A binder for this site on an AP2 domain-containing protein from Vibrio faces a mixed surface: β-strands that carry aromatic side chains among positively charged ones. It must cover the rings while leaving charges and backbone groups with partners or with water. Every structure and binding effect described here is predicted by computation, not measured.

Target sequence: MKSYRIIKVKKDPITYRASVPMPDGPLKIKLFSSKEYTAPLESARQWQQKTGIAEWGMARWSLITQGRLSQAKGNGVYCFRGYTNSKDRQTRYYQWIVGWRIQGGKQKTKIFSVKRYGSEKKAEKMASLFAAQVRAIRSCSVLNLPHEIQL

Starting minibinder, the first running best: QFDKELDRLLAKRLEGSDDDDMKQVIRMIREMRKAGATKKDILDAVDLYFPGSKPAEILKALIAQ

The two are predicted to dock like this:
């Protein structure tokens, strides 16, 4: 039973190094020594699981631990508010953008304009719900999809 | 590595800002990095979704170096 990115780096005191890939930066690394931990390997596993889920979410972390790091990076979905300008640049039309990358690396977006939905709160809510649906679909691609998530 | 350095520089320079454009650009950068977006993706997005904003000009100037 091999542990994902956990290696023994010392025999005395027994010491393990655990690492977690990060979406946009260097690995997070932590050492677990028997001087500090009763069960250092298990502590390393628990820290890694907690940290990985916190950074990636459960579905993407599951892909990463299965050796599917590039799929986990491609399964990401982003959601933020931006705007477009009127032709004379005197008026902004605010909009929420949901973006994700499909198989093959192509970028997709969906726009939720504040004008169409009547308020920023409604546009943000609709964008957030759509982003959650895309995340759920991509996370469950090899599993049964809930009926309410199918688009 | 550059994306991490950029995030640190922007957060440090803009940490105390109440500028809504800047808050939303910081959110965009954080969201896109967690989603695995590249530096080019982020730069294209700031130009597309924050056209003519102060944060867009700062990012362009930073990279023109």
């Amino acid at each position: 039973m091999k542990s994902y990115r956990i290696i023994k780096v010392k025999k005395d005191p027994i010491t393990y190094r655990a690492s977690v890939p990060m979406p946009d930066g260097p690995l997070k690394i932590k050492l677990f020594s028997s001087k500090e931990y009763t069960a250092p390997l298990e502590s390393a596993r628990q820290w890694q699981q907690k940290t990985g889920i916190a950074e990636w979410g459960m579905a993407r972390w599951s892909l990463i631990t299965q050796g599917r790091l590039s799929q986990a990076k491609g399964n990401g979905v982003y959601c933020f508010r931006g705007y477009t300008n009127s032709k004379d640049r005197q008026t902004r039309y605010y909009q929420w953008i949901v973006g994700w990358r499909i198989q093959g690396g192509k970028q997709k977006t969906k726009i939720f304009s504040v004008k169409r939905y009547g308020s920023e709160k409604k546009a943000e809510k609709m964008a957030s719900l759509f982003a959650a649906q895309v995340r759920a679909i991509r996370s469950c691609s090899v599993l049964n999809l809930p009926h309410e998530i199918q688009l | 590595q550059f994306d991490k350095e950029l995030d640190r520089l922007l957060a440090k320079r803009l940490e105390g800002s109440d500028d809504d454009d800047m808050k939303q650009v910081i959110r965009m950068i954080r969201e896109m990095r967690k989603a695995g977006a590249t530096k080019k993706d982020i730069l294209d997005a700031v130009d597309l979704y924050f056209p003519g904003s102060k944060p867009a000009e700062i990012l362009k100037a930073l990279i023109a170096q």

## Variant 1

Problem: How does M28A, in the binder's helix 2, compare with the starting design?

Solution: It underperforms badly in silico and is dropped. M28 rests against the target's F80, whereas the alanine variant has no reliable pose. This particular design probably depends on methionine's nonpolar reach.

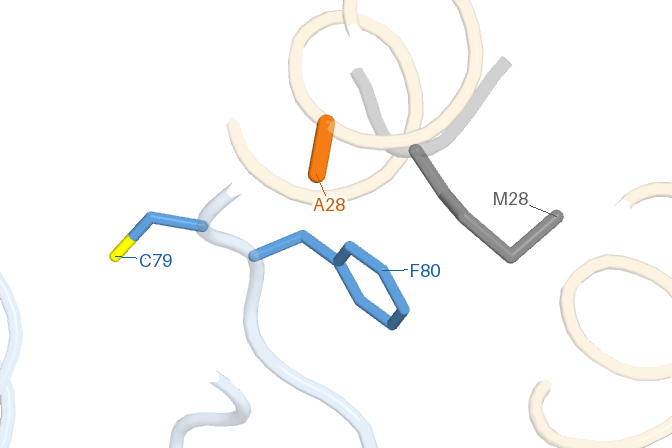
M28A overlaid on the earlier pose near target C79 and F80, with the old side chain gray, the new one orange and target residues blue. These views use one predicted model apiece and draw its polar contacts as dashes; some don't hold up in repeat predictions, and the text doesn't count them.

## Variant 2

Problem: What follows from E31K and R33M, both in helix 2?

Solution: The pair falls far short in silico, underperforming the running best. E31 touches target Y78, hydrogen-bonds to the C79 backbone and forms a salt bridge with R135, while R33 pairs with target D24. The variant cannot be placed confidently. Lysine might repel R135 and methionine cannot form a salt bridge, but their effects are not separated.

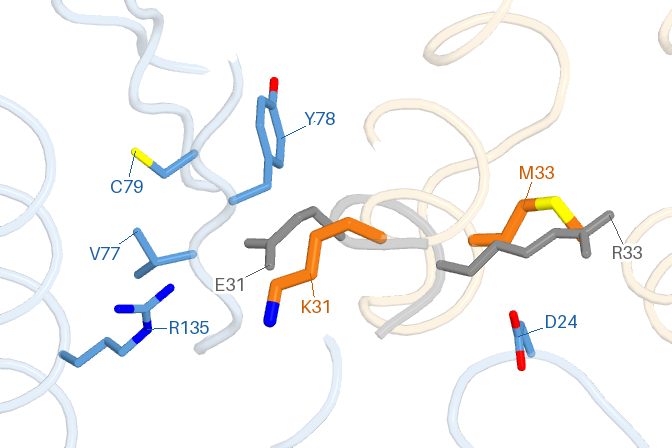
E31K and R33M overlaid on the earlier pose near target D24, Y78, C79 and R135.

## Variant 3

Problem: How do D41Y in helix 3 and F50L in the following loop fare?

Solution: In silico they underperform by a wide margin. D41 pairs with target R101, and F50 lies along target F80, R81, G82 and Y83. No dependable pose remains. Losing the charge, the flat ring or both could be responsible.

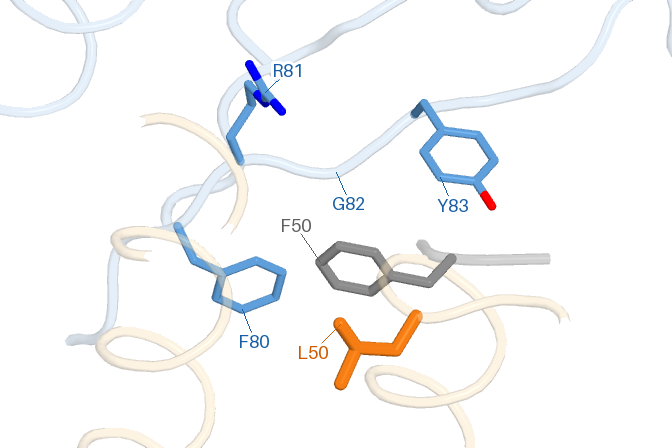
F50L overlaid on the earlier pose near target F80 through Y83.

## Variant 4

Problem: What does Q24M, in helix 2, do?

Solution: It outperforms the starting design in silico and becomes the running best. Glutamine contacts only the target's R81, while methionine also reaches Y83 and Y94. Binder E31 gains packing against C79, and binder D20 loses its salt bridge to R81. A flexible nonpolar chain plausibly suits the two rings well enough to outweigh that loss.

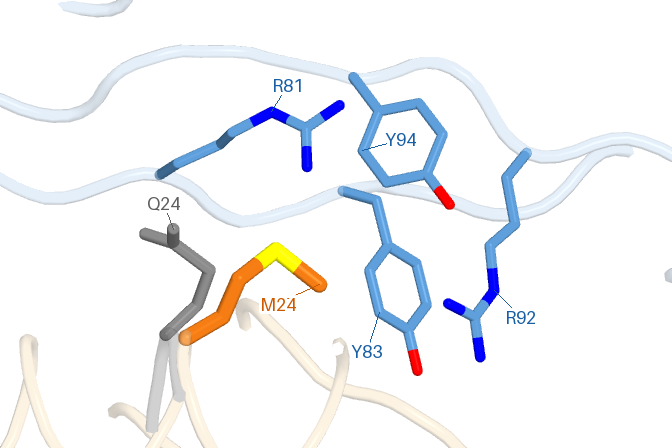
Q24M with target R81, Y83, R92 and Y94.

## Variant 5

Problem: How does A45Q, in helix 3, affect the running best?

Solution: The result is severe underperformance in silico. A45 has no lasting target contact, yet glutamine leaves the pose uncertain. The contacts do not explain this, though the larger side chain may lack room.

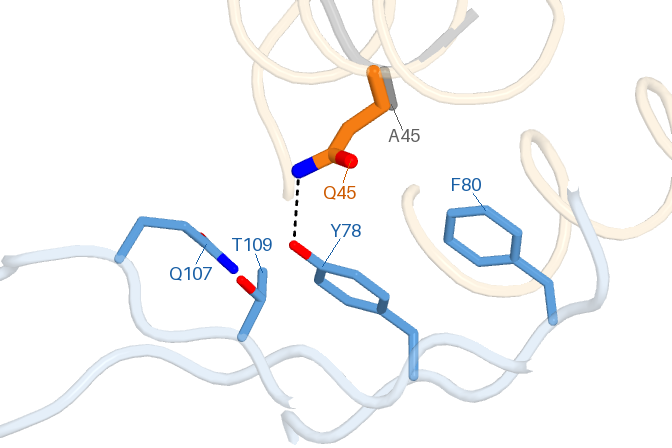
A45Q with target Y78, F80, Q107 and T109.

## Variant 6

Problem: What happens with M28I and A35V, both in helix 2?

Solution: This variant heavily underperforms in silico. M28 meets target F80, and A35 nestles against target G76, V77 and Y78. With the replacements, no convincing pose emerges. Both branch close to the backbone, which can crowd a tight interface and destabilize a helix, but either could be the cause.

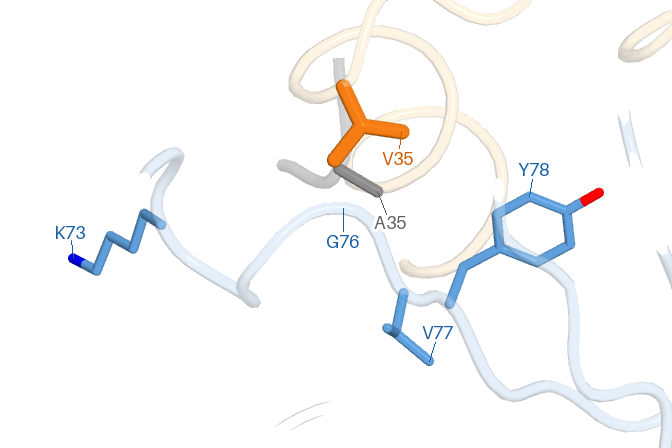
A35V overlaid on the earlier pose near target G76, V77 and Y78.

## Variant 7

Problem: How does M28A fare alongside A37M, in the loop after helix 2?

Solution: Together they outperform the running best in silico, and both are kept. A28 still touches target F80, and M37 reaches target Y78, where alanine had no steady contact. Binder E31 gains contact with F80, while binder R27 loses its contacts with C79, F80 and W96. Unlike variant 1, this design has methionines at 24 and 37, whose packing may compensate for the smaller residue 28. Neither new mutation can be credited alone.

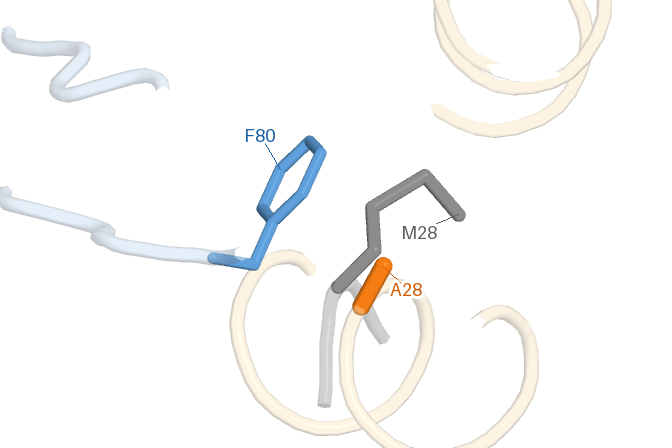
M28A beside target F80, with the old binder overlaid on the new pose.

## Variant 8

Problem: What comes of combining Q1M, at the binder's N-terminus, with A45Q?

Solution: The combination underperforms sharply in silico. Neither position holds a steady target contact before or after, but the pose shifts, separating binder E31 from packing on target C79 and binder A35 from G76. Given variant 5, A45Q is the likelier culprit, by a mechanism the contacts leave unclear.

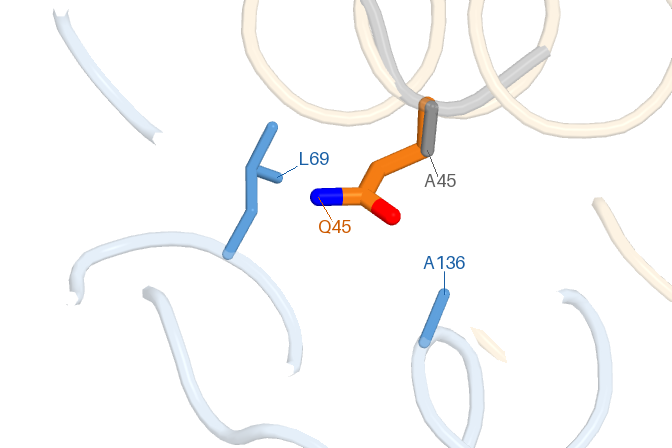
A45Q near target L69 and A136, with the old binder overlaid on the new pose.

## Variant 9

Problem: How do D20E in helix 2 and A64R in helix 4 compare with the running best?

Solution: They outperform it in silico and are carried forward. Neither position steadily contacts the target, before or after. Elsewhere, binder R27 gains a salt bridge with target E124, and F50 gains a backbone hydrogen bond with target Y83. The benefit seems indirect and cannot be assigned to one mutation.

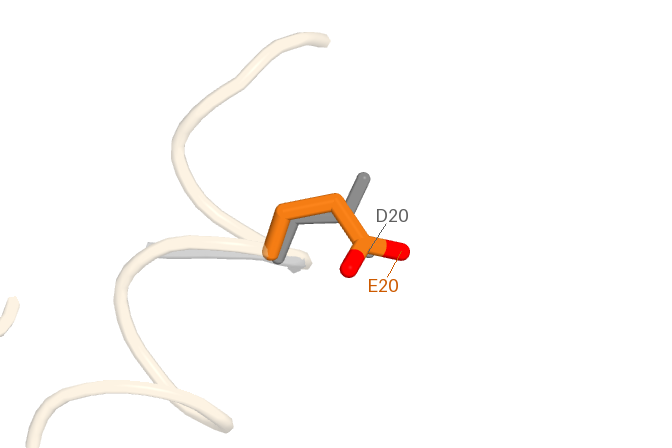
D20E, with no target residue close enough to be drawn.

## Variant 10

Problem: What is the effect of L48F in helix 3 with F50D in the next loop?

Solution: In silico, the variant greatly underperforms. L48 grazes target Y83, and F50 covers F80 through Y83. The binder now sits differently, with F48 against target I102 and I137 and D50 merely brushing H147. Aspartate is probably a poor substitute for a ring on that strand, although L48F may contribute.

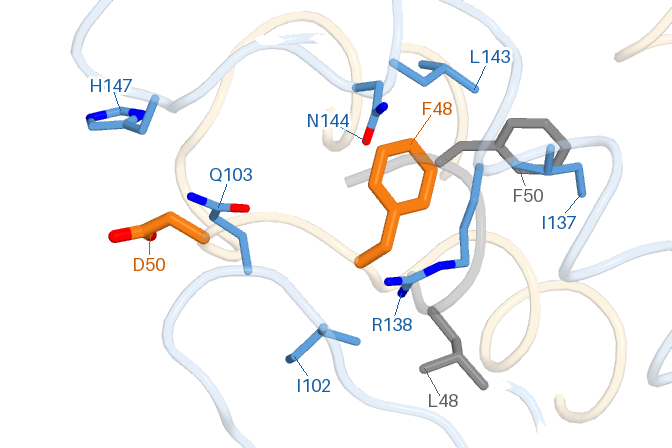
F50D and L48F near target I102, I137 and H147, with the old binder overlaid on the new pose.

## Variant 11

Problem: How do R27E in helix 2 and P51V in the loop after helix 3 fare?

Solution: They underperform markedly in silico. In the running best, R27 lies against target W96 and pairs with E124; glutamate keeps neither contact. P51 touches target Y83 and makes backbone hydrogen bonds with Y83 and N85, whereas valine touches T84 and bonds only to N85. Binder M24 gains target G82, but E31 loses C79 and F50 loses R81. Charge repulsion from E124 and a looser loop are both plausible causes.

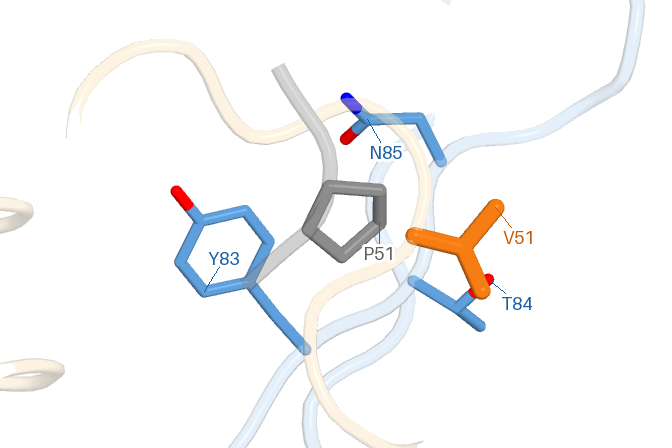
P51V with target Y83, T84 and N85.

## Variant 12

Problem: What results from M24E in helix 2 and Y49V in helix 3?

Solution: A large underperformance in silico follows. M24 contacts target R81, Y83 and Y94, while Y49 packs against F80 and I97 and shares a backbone hydrogen bond with Y83. In a different pose, E24 only skims target A136, and V49 skims R138 and N144. Both mutations remove nonpolar surface, so either may undo the original fit.

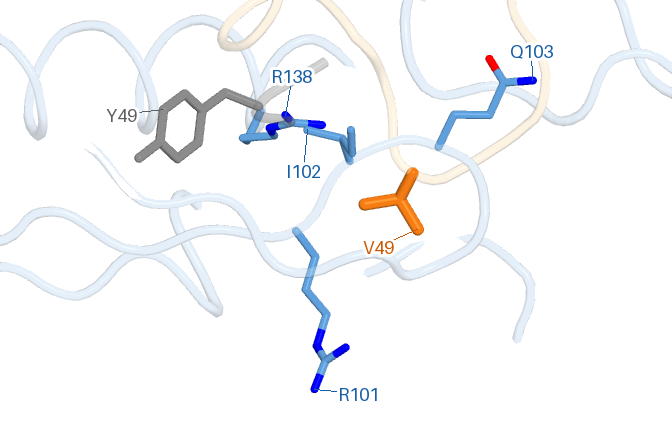
Y49V near target R101, I102, Q103 and R138, with the old binder overlaid on the new pose.

## Variant 13

Problem: How does helix 2 respond to A28V and A35V?

Solution: The double mutant underperforms steeply in silico. The alanines lie against target F80 and G76 through Y78, respectively, while the valines yield no trustworthy pose. As in variant 6, branching may crowd the interface, without showing which position matters more.

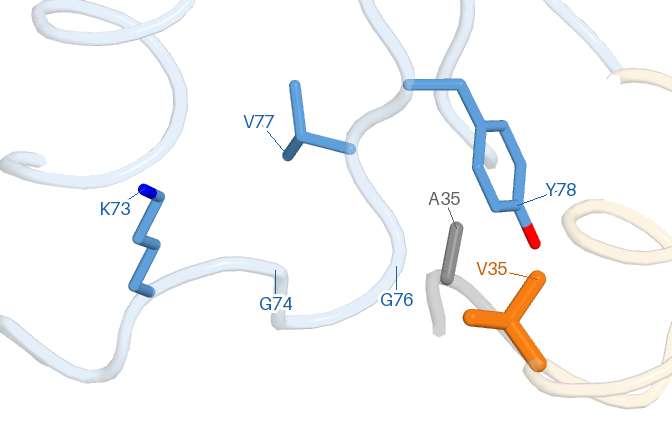
A35V with target K73, G74, G76, V77 and Y78.

## Variant 14

Problem: What does E31A, in helix 2, do on its own?

Solution: It underperforms the running best in silico. Glutamate packs against target C79 and F80, hydrogen-bonds to the C79 backbone and pairs with R135. Alanine only grazes Y78, C79 and F80. The bridge from binder R27 to target E124 and the bond from F50 to Y83 also disappear, suggesting that the carboxylate helps position the whole binder.

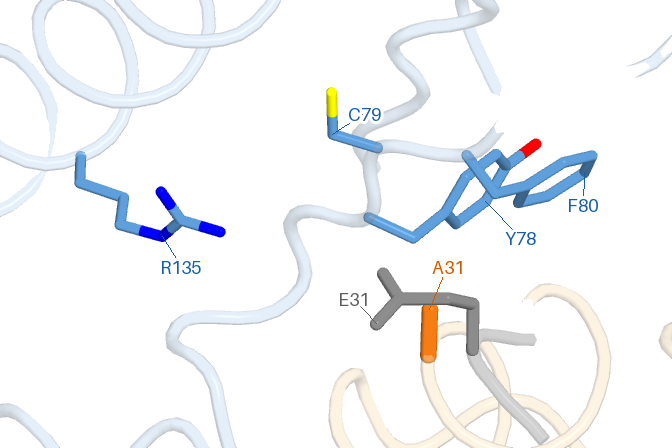
E31A with target Y78, C79, F80 and R135.

## Variant 15

Problem: How does A28I, in helix 2, fare?

Solution: Isoleucine strongly underperforms alanine in silico. A28 touches target F80, but the variant has no reliable placement. Since unbranched methionine was accommodated in earlier designs, shape may matter more than size alone.

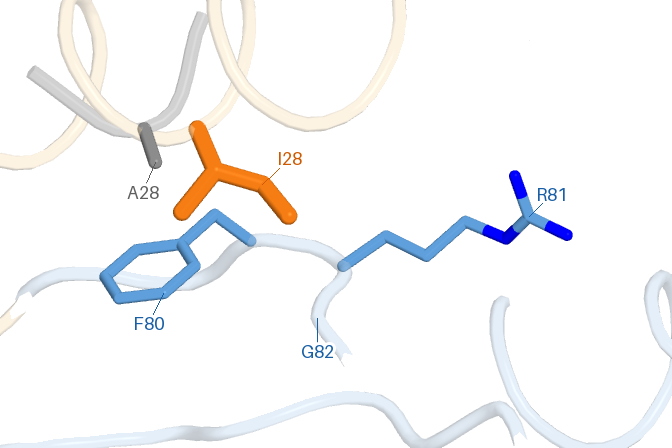
A28I overlaid on the earlier pose near target F80, R81 and G82.

## Variant 16

Problem: What follows from F50T, in the loop after helix 3?

Solution: In silico it underperforms by a long way. Phenylalanine spans target F80 through Y83, whereas threonine, in a changed pose, scarcely reaches Q103 and L143. This single mutation supports a need for the broad ring, consistent with the leucine and aspartate variants.

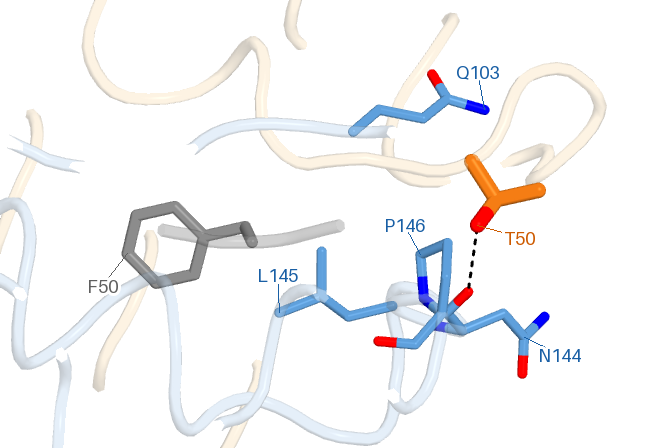
F50T near target Q103, N144, L145 and P146, with the old binder overlaid on the new pose.

## Variant 17

Problem: How does A28F, in helix 2, compare with the running best?

Solution: It substantially underperforms in silico. Alanine's contact with target F80 gives way to an unresolved pose. A rigid ring probably cannot fit where a methyl group or a flexible methionine can.

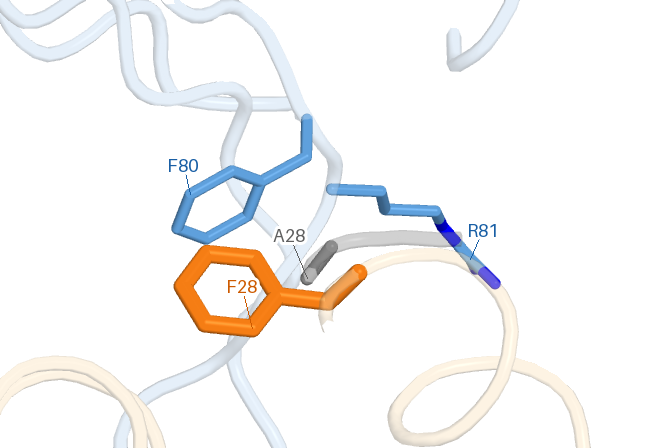
A28F overlaid on the earlier pose near target F80 and R81.

## What the target wants

The overall best is variant 9, carrying D20E, Q24M, M28A, A37M and A64R. It far outperforms the starting design in silico and has a confidently predicted interface.

Final sequence: QFDKELDRLLAKRLEGSDDEDMKMVIRAIREMRKAGMTKKDILDAVDLYFPGSKPAEILKALIRQ

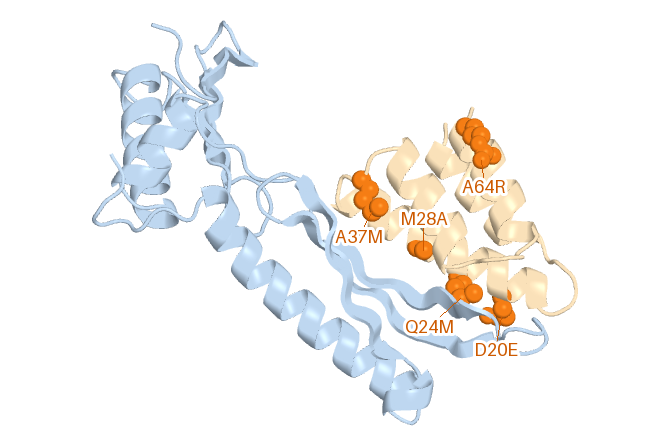
The final complex, with the target pale blue, the binder pale orange and side chains that differ from the start as orange spheres.

The predictions favor nonpolar coverage of the target's strand from Y78 to Y83. On the binder, that means phenylalanine at 50 and methionine at 24, both supported by single mutations. M32, M37 and Y49 add packing, and the backbone from Y49 to P51 hydrogen-bonds with target Y83 and N85, though these contributions are not isolated.

Around this patch, the models favor complementary charges. Binder E31, facing target R135 and the C79 backbone, has the clearest support. Binder R27, D21 and D41 pair with target E124, R92 and R101, respectively.

Alanine is favored at binder positions 35 and 45, and at 28 when M24 and M37 are present. The predictions argue against branched or aromatic residues at 28, glutamine at 45 and losing the ring at 50. Valine at 35 and charge reversals at 27 or 31 also look best avoided, although they appear only alongside other mutations.